# A minibinder against ribosomal protein uL14

The target is large ribosomal subunit protein uL14 from Saccharolobus solfataricus.

Target sequence: MSEKIQVLGSRKGLTPALQHYSVVNVADNSGGKEAMIIGVYGYRGVLRRVPFANIADMVMVSIKKGTPEVRKQKFRAVIVRQRMPYRRPDGTWISFEDNAVVIINPDGTPKGTEVRGPIAREAAERWPKIASLATLVV

Starting binder: DPPPLTARVDLVLPPGSDLVRVEVHIFDEDGRPGDLITFLSFDPSPETVDRLVRAGDRAARAALAQ

Co-folded model of the target and the binder:
């Protein structure tokens, strides 16, 4: 069983979870609707590879759709939903229907007051202030 | 008052495959598709199936308790 892990919907088995230029939904009421990942915080890997971002990682995004107050601006954000299945320690893989982020301020607090839809437990554990706004943690 | 959210848990065991997939479908107050959460494994043991079904059930119950 150990080598059968593949990205659902891909036969090549080589698909990063989220990377530079991925477009994601904004799951909060901060004013954003869609954002593009333009950077991944804390990536210290090989310089010749594009950084990968996974659930619960902090990323830099540019707001592509949203209110005029936030559109075209860059924000820090946390990945709270991910389509690419990821493995939990108990051997379970989890997948969400979309890729989504929650916008945060530089101090780590959410910019919005509400988080819509489910968020991954991993994000809730790493970011308690986001968890307090979530209605469904899976 | 809006109608309560509904949820459906589907167990999918494709023939000829080790895939165990549990899909949690959450519907909005109009009965339209809202959210989908998928739990899956490539270990078809009865223990794994039970674990994934319980994870799906827990997620569905949490969604309905909102």
């Amino acid at each position: 069983m150990s080598e059968k892990i593949q990205v659902l919907g891909s036969r090549k088995g080589l698909t990063p979870a989220l990377q530079h230029y991925s477009v994601v939904n904004v799951a909060d009421n901060s004013g954003g609707k869609e954002a593009m990942i333009i950077g991944v915080y804390g990536y210290r890997g090989v310089l010749r590879r594009v950084p990968f971002a996974n659930i619960a990682d902090m990323v830099m995004v540019s707001i592509k759709k949203g209110t005029p107050e936030v559109r075209k601006q860059k924000f820090r954000a946390v990945i709270v939903r991910q389509r690419m299945p990821y493995r939990r320690p108990d051997g379970t893989w989890i997948s969400f229907e979309d890729n989504a982020v929650v916008i945060i301020n530089p101090d780590g607090t959410p910019k919005g007051t509400e988080v819509r839809g489910p968020i991954a437990r991993e994000a809730a554990e790493r970011w308690p202030k986001i968890a307090s706004l979530a209605t469904l943690v899976v | 008052d809006p109608p309560p959210l509904t949820a459906r848990v589907d167990l999918v065991l494709p023939p000829g495959s080790d895939l165990v997939r549990v899909e949690v479908h959450i519907f909005d107050e109009d009965g339209r598709p809202g959210d989908l959460i998928t739990f899956l494994s490539f270990d078809p043991s009865p223990e794994t199936v039970d674990r994934l079904v319980r994870a799906g059930d827990r997620a569905a119950r949490a969604a309905l308790a909102q």

All structures and binding outcomes here are a model's predictions, not measurements.

## The pairing strand and its surroundings

D35V, in the binder's third strand, comes out behind the starting design in the prediction. Aspartate and valine both rest against target P118, and although a few contacts appear elsewhere, none explains the setback. The starting design remains the running best.

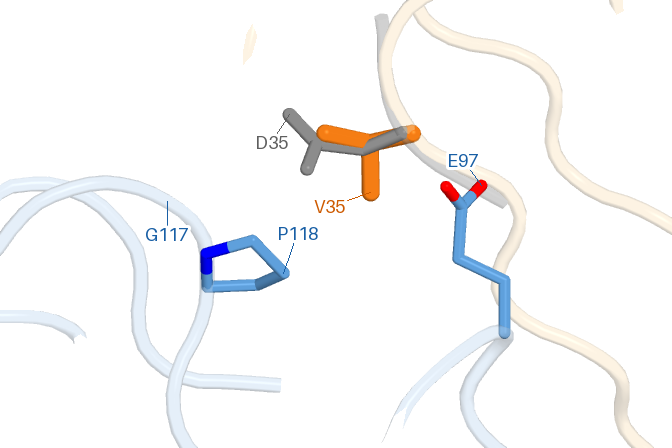
D35V near target G117 and P118, with the old side chain in gray, the new one in orange and target residues in blue. Throughout, dashed lines are the polar contacts of just the one model drawn; the discussion ignores those that don't recur across predictions.

I37A+F39L ranks far worse, and the model cannot place the binder reliably. In the running best, binder I37 lies among target I94, F96, P118 and V138, while F39, on the same face of the strand, covers target T92 and I94. Shrinking both probably leaves this largely hydrophobic patch underfilled, though their shares cannot be separated.

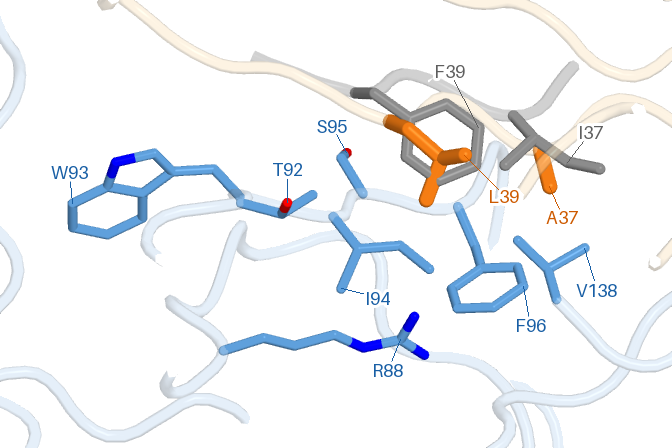
I37A+F39L, with target T92, I94, F96 and V138 among the surrounding residues.

R21E, in the second strand, leaves predicted binding about the same. The arginine only grazes target L8, whereas the glutamate forms a salt bridge with target R11 and a hydrogen bond to its backbone. The cost of desolvating the charges may cancel the gain, and the mutation is not kept.

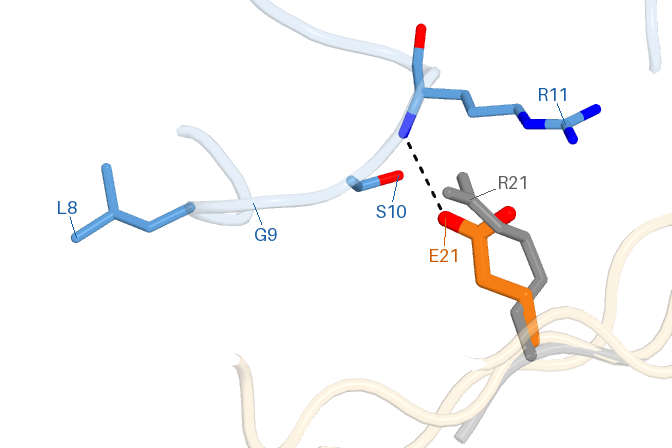
R21E beside target L8, G9, S10 and R11.

D18I+L36N is computed to be unfavorable, with an uncertain binding position. Binder D18 sits in a loop with no lasting target contact, but L36 pairs its backbone with target E97 and leans against that residue. Asparagine is a poorer strand former and may loosen this pairing, although the loop mutation could also contribute.

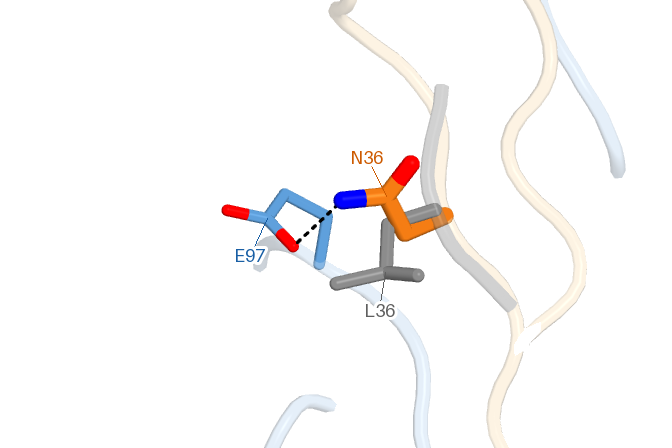
L36N next to target E97.

For L36H+I37Y, the predicted effect is strongly negative. No dependable arrangement emerges, so only the old contacts offer a clue. Tyrosine may be too large for the space that binder I37 fills by target F96, P118 and V138, and histidine may disturb the neighboring pairing with target E97.

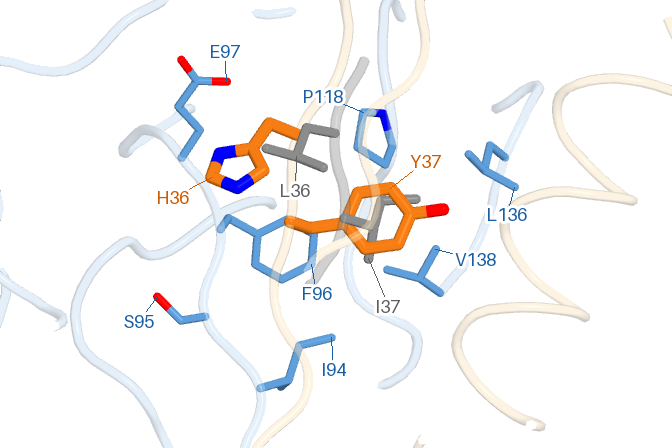
L36H+I37Y among target I94, F96, E97, P118 and V138.

## Where helix and strand meet the target

A59V, in the binder's helix, is predicted to bind more tightly and becomes the running best. Alanine scarcely reaches target L136 and V138, while valine settles against both. This mutation comes alone, so the gain is its own, most likely because the added methyl groups fill a gap beside the target's hydrophobic C-terminal tail.

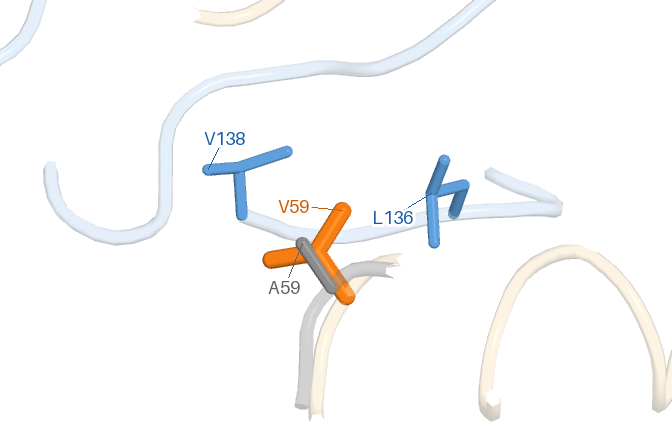
A59V facing target L136 and V138.

L40M+D57E comes out ahead in the prediction, and both mutations are carried forward. Methionine keeps leucine's packing with target P85 and W93 and the backbone hydrogen bond to W93, but gives up target L8. Binder L52 also loses touch with target T92, and helix position 57 has no steady partner before or after. The contacts do not explain the gain.

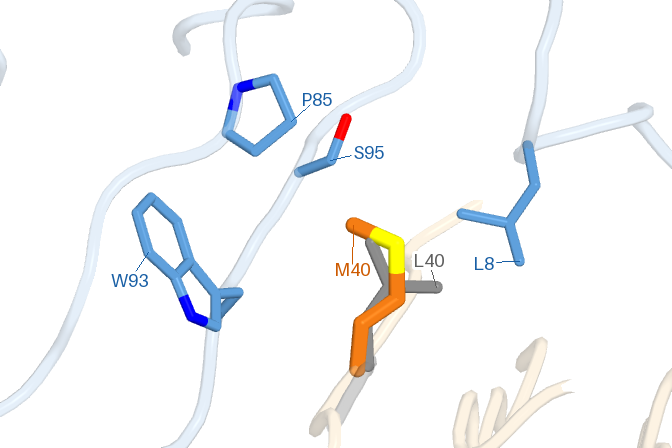
L40M with target L8, P85, W93 and S95.

S17T+G34L+D35Y+A55E ranks better, and all four join the running best. Binder Y35 spreads over target G117 as well as P118, as suits a flat ring against a glycine and proline surface. On the helix, E55 forms a new salt bridge with target R121, while binder R58 gains a hydrogen bond to the backbone of target V138 but also approaches the like charge of R121. Binder position 17 still has no steady contact, and 34 still only brushes target E97. The tyrosine and glutamate are the likeliest contributors, though neither is tested alone.

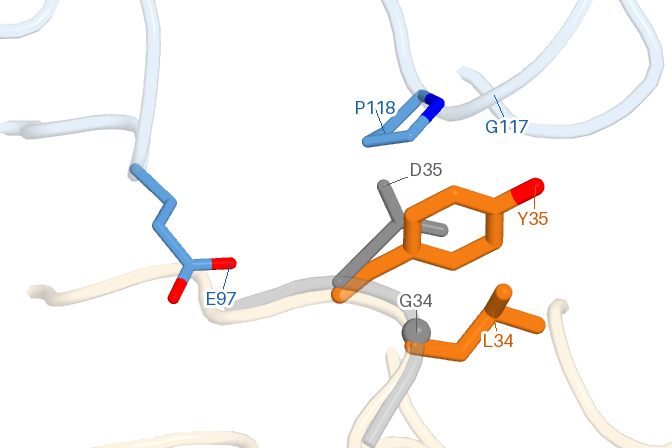
G34L+D35Y beside target E97, G117 and P118.

F39L+F42Y is predicted to bind more weakly than the running best. Leucine still meets target T92 and I94 but falls short of V138, which the phenylalanine reaches in this design. Binder R58 and Q66 also lose contacts with target V138 and T135, respectively. In the loop, binder Y42 keeps target W93 and adds I5, so the smaller side chain at 39 is the more plausible cause.

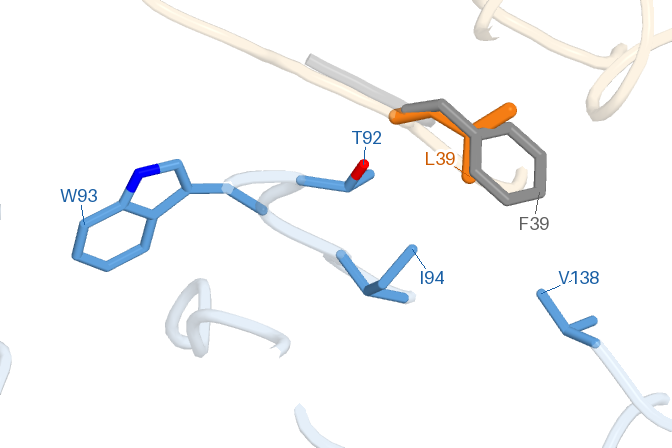
F39L with target T92, W93, I94 and V138.

T38H+F39N+S41L+A62L falls far behind in the prediction, and the model finds no convincing complex. Beforehand, binder T38 pairs with the backbone of target S95, while binder S41 and A62 lie at the fringe, by target G91 and L136. Putting a polar asparagine where F39 covers target I94 and V138 is probably costly, but any of the four could contribute.

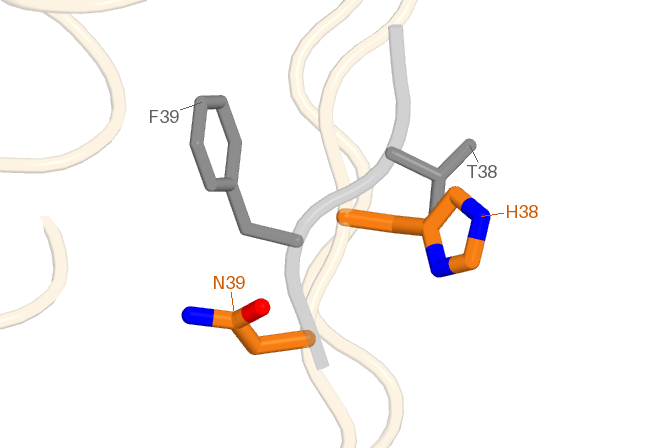
T38H+F39N, with the old binder laid onto the new pose and no target residue close enough to draw.

The predicted effect of L36Y+R58S is negative. Tyrosine preserves the backbone pairing and packing with target E97. Serine removes the like-charge approach to target R121, but also the arginine's hydrogen bonds to the backbone of target V137 and V138. Those bonds may be worth more than the repulsion costs, and new contacts with target K4 and L8 do not make up the difference.

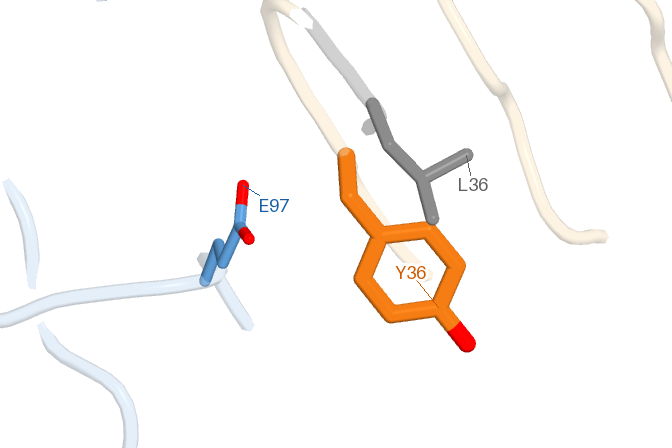
L36Y alongside target E97.

L34H+L36W+R58N+A62L is computed to be strongly unfavorable. Binder H34 stays marginal, W36 keeps target E97 and adds F96, and binder L62 reaches target L136. Against that, N58 loses the hydrogen bonds to the target's tail, binder Y35 trades target G117 for L136, and binder A63 leaves L136. The larger side chains may be displacing useful contacts as they make their own.

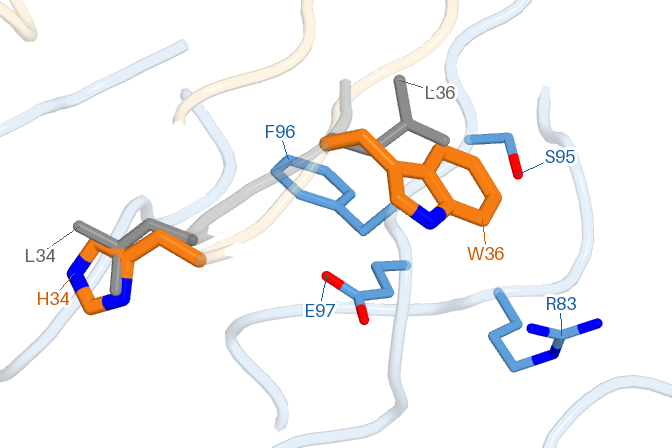
L34H+L36W near target R83, S95, F96 and E97.

## The loops and the strand's outer contacts

E29R makes no appreciable difference to the prediction and is not kept. Neither residue engages the target from this binder loop, which is presumably why a charge reversal is tolerated.

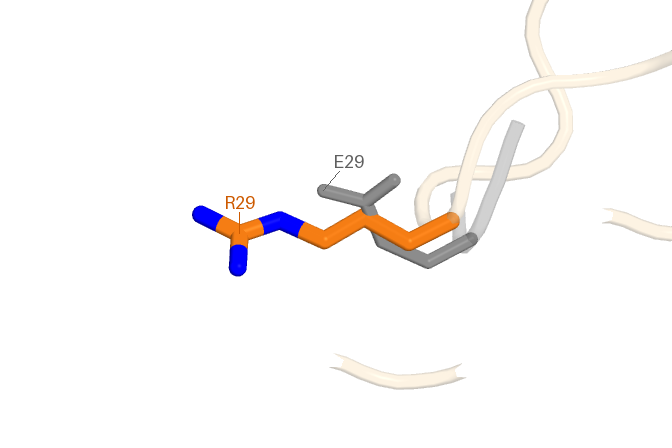
E29R, with no target residue near enough to be drawn.

M40E+A62E ranks about level with the running best, which stays in place. Binder E40 keeps the backbone hydrogen bond to target W93 but loses the packing with P85 and W93, while binder E62 only skims the target's tail. A salt bridge appears between binder D10 and target K4, with the like-charged binder R8 nearby. Either the methionine's packing matters little, or the other changes offset its loss.

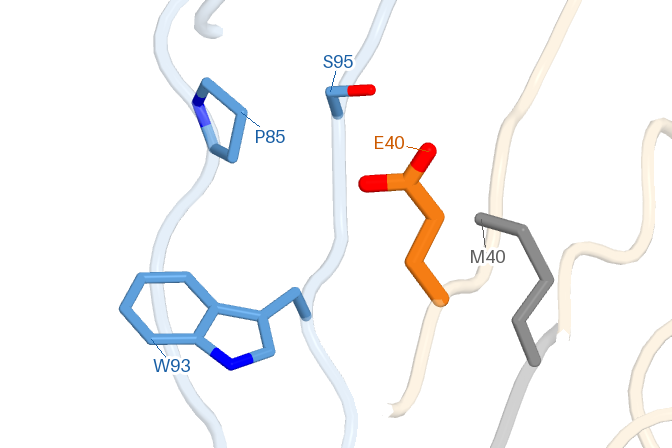
M40E facing target P85, W93 and S95.

M40E+E55A comes out slightly behind in the prediction. Position 40 again keeps only its backbone bond, alanine removes the salt bridge to target R121, and binder R58 loses its bond to target V138. Set beside the previous variant, this suggests a modest contribution from E55.

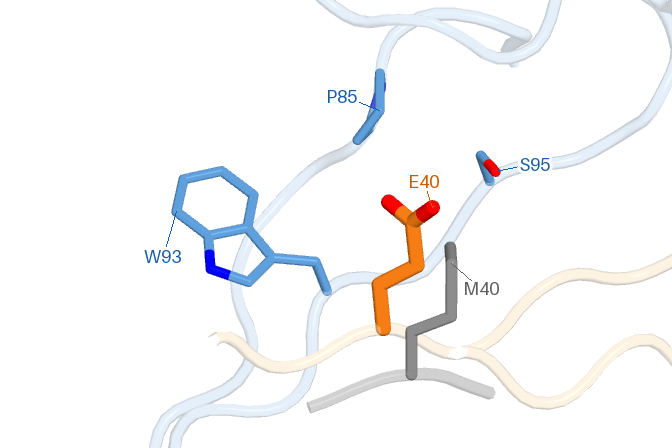
M40E by target P85, W93 and S95.

With Y35A+F42R, the design is predicted to bind more weakly. Alanine retains target P118 but cannot cover G117, and the arginine in the binder's loop abandons the phenylalanine's contact with target W93. Each mutation removes an aromatic ring from the interface, so either or both could account for the decline.

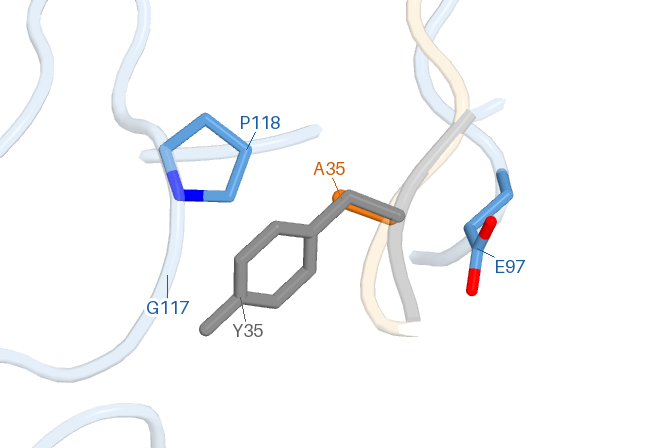
Y35A near target E97, G117 and P118.

I37A+M40E+S41A+E55A ranks worse. Positions 40 and 55 lose the same contacts as in M40E+E55A, and binder position 41 remains at the edge of target G91. Binder A37 still touches target F96 and V138 but no longer reaches P118, and new contacts with the target's N-terminal segment do not compensate. The drop is clearer than for that pair alone, which suggests a cost from I37A, although S41A cannot be excluded.

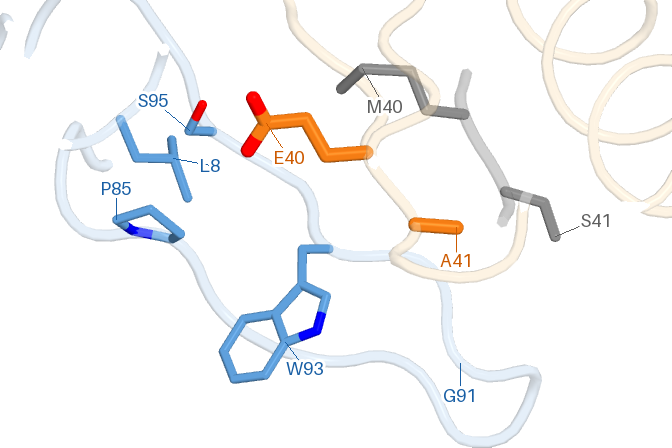
M40E+S41A with target L8, P85, G91, W93 and S95.

## The whole interface

The best design overall carries S17T+G34L+D35Y+L40M+A55E+D57E+A59V. It ranks far better than the starting binder, and its interface is predicted with confidence.

Final binder: DPPPLTARVDLVLPPGTDLVRVEVHIFDEDGRPLYLITFMSFDPSPETVDRLVREGERVARAALAQ

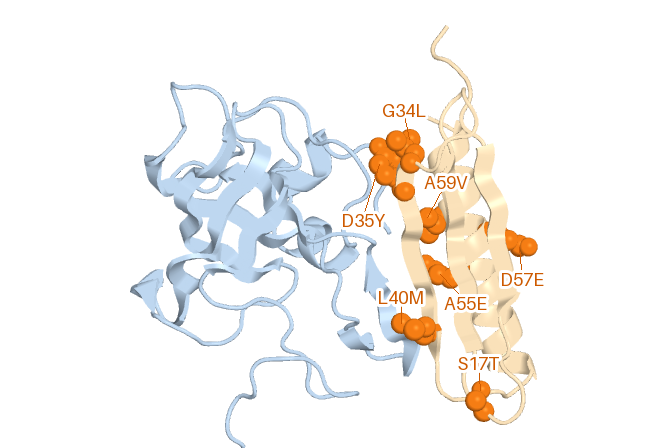
The final complex, with the target in pale blue, the binder in pale orange and the side chains that differ from the start as orange spheres.

The predictions favor a binder strand whose backbone pairs, at positions 36, 38 and 40, with target E97, S95 and W93. One face of that strand does best with well-fitted, largely nonpolar side chains: tyrosine at 35 over target G117 and P118, isoleucine at 37 against target F96, P118 and V138, and phenylalanine at 39 across target T92, I94 and V138. Every variant replacing binder L36 falls behind, though always alongside other mutations. Position 40 appears more tolerant, and an aromatic ring at 42 maintains contact with target W93.

On the helix, the clearest predicted preference is for valine over alanine at 59, against target L136 and V138. The favored design also has glutamate at 55 opposite target R121, arginine at 58 bonding to the backbone of the target's tail, and an untested arginine at 51 paired with target D90. The predictions argue against shrinking 37 or 39, putting a polar residue at 39, crowding 36 or 37 with large rings, or shortening 58. Extra contacts with the target's N-terminal segment bring no evident computed gain.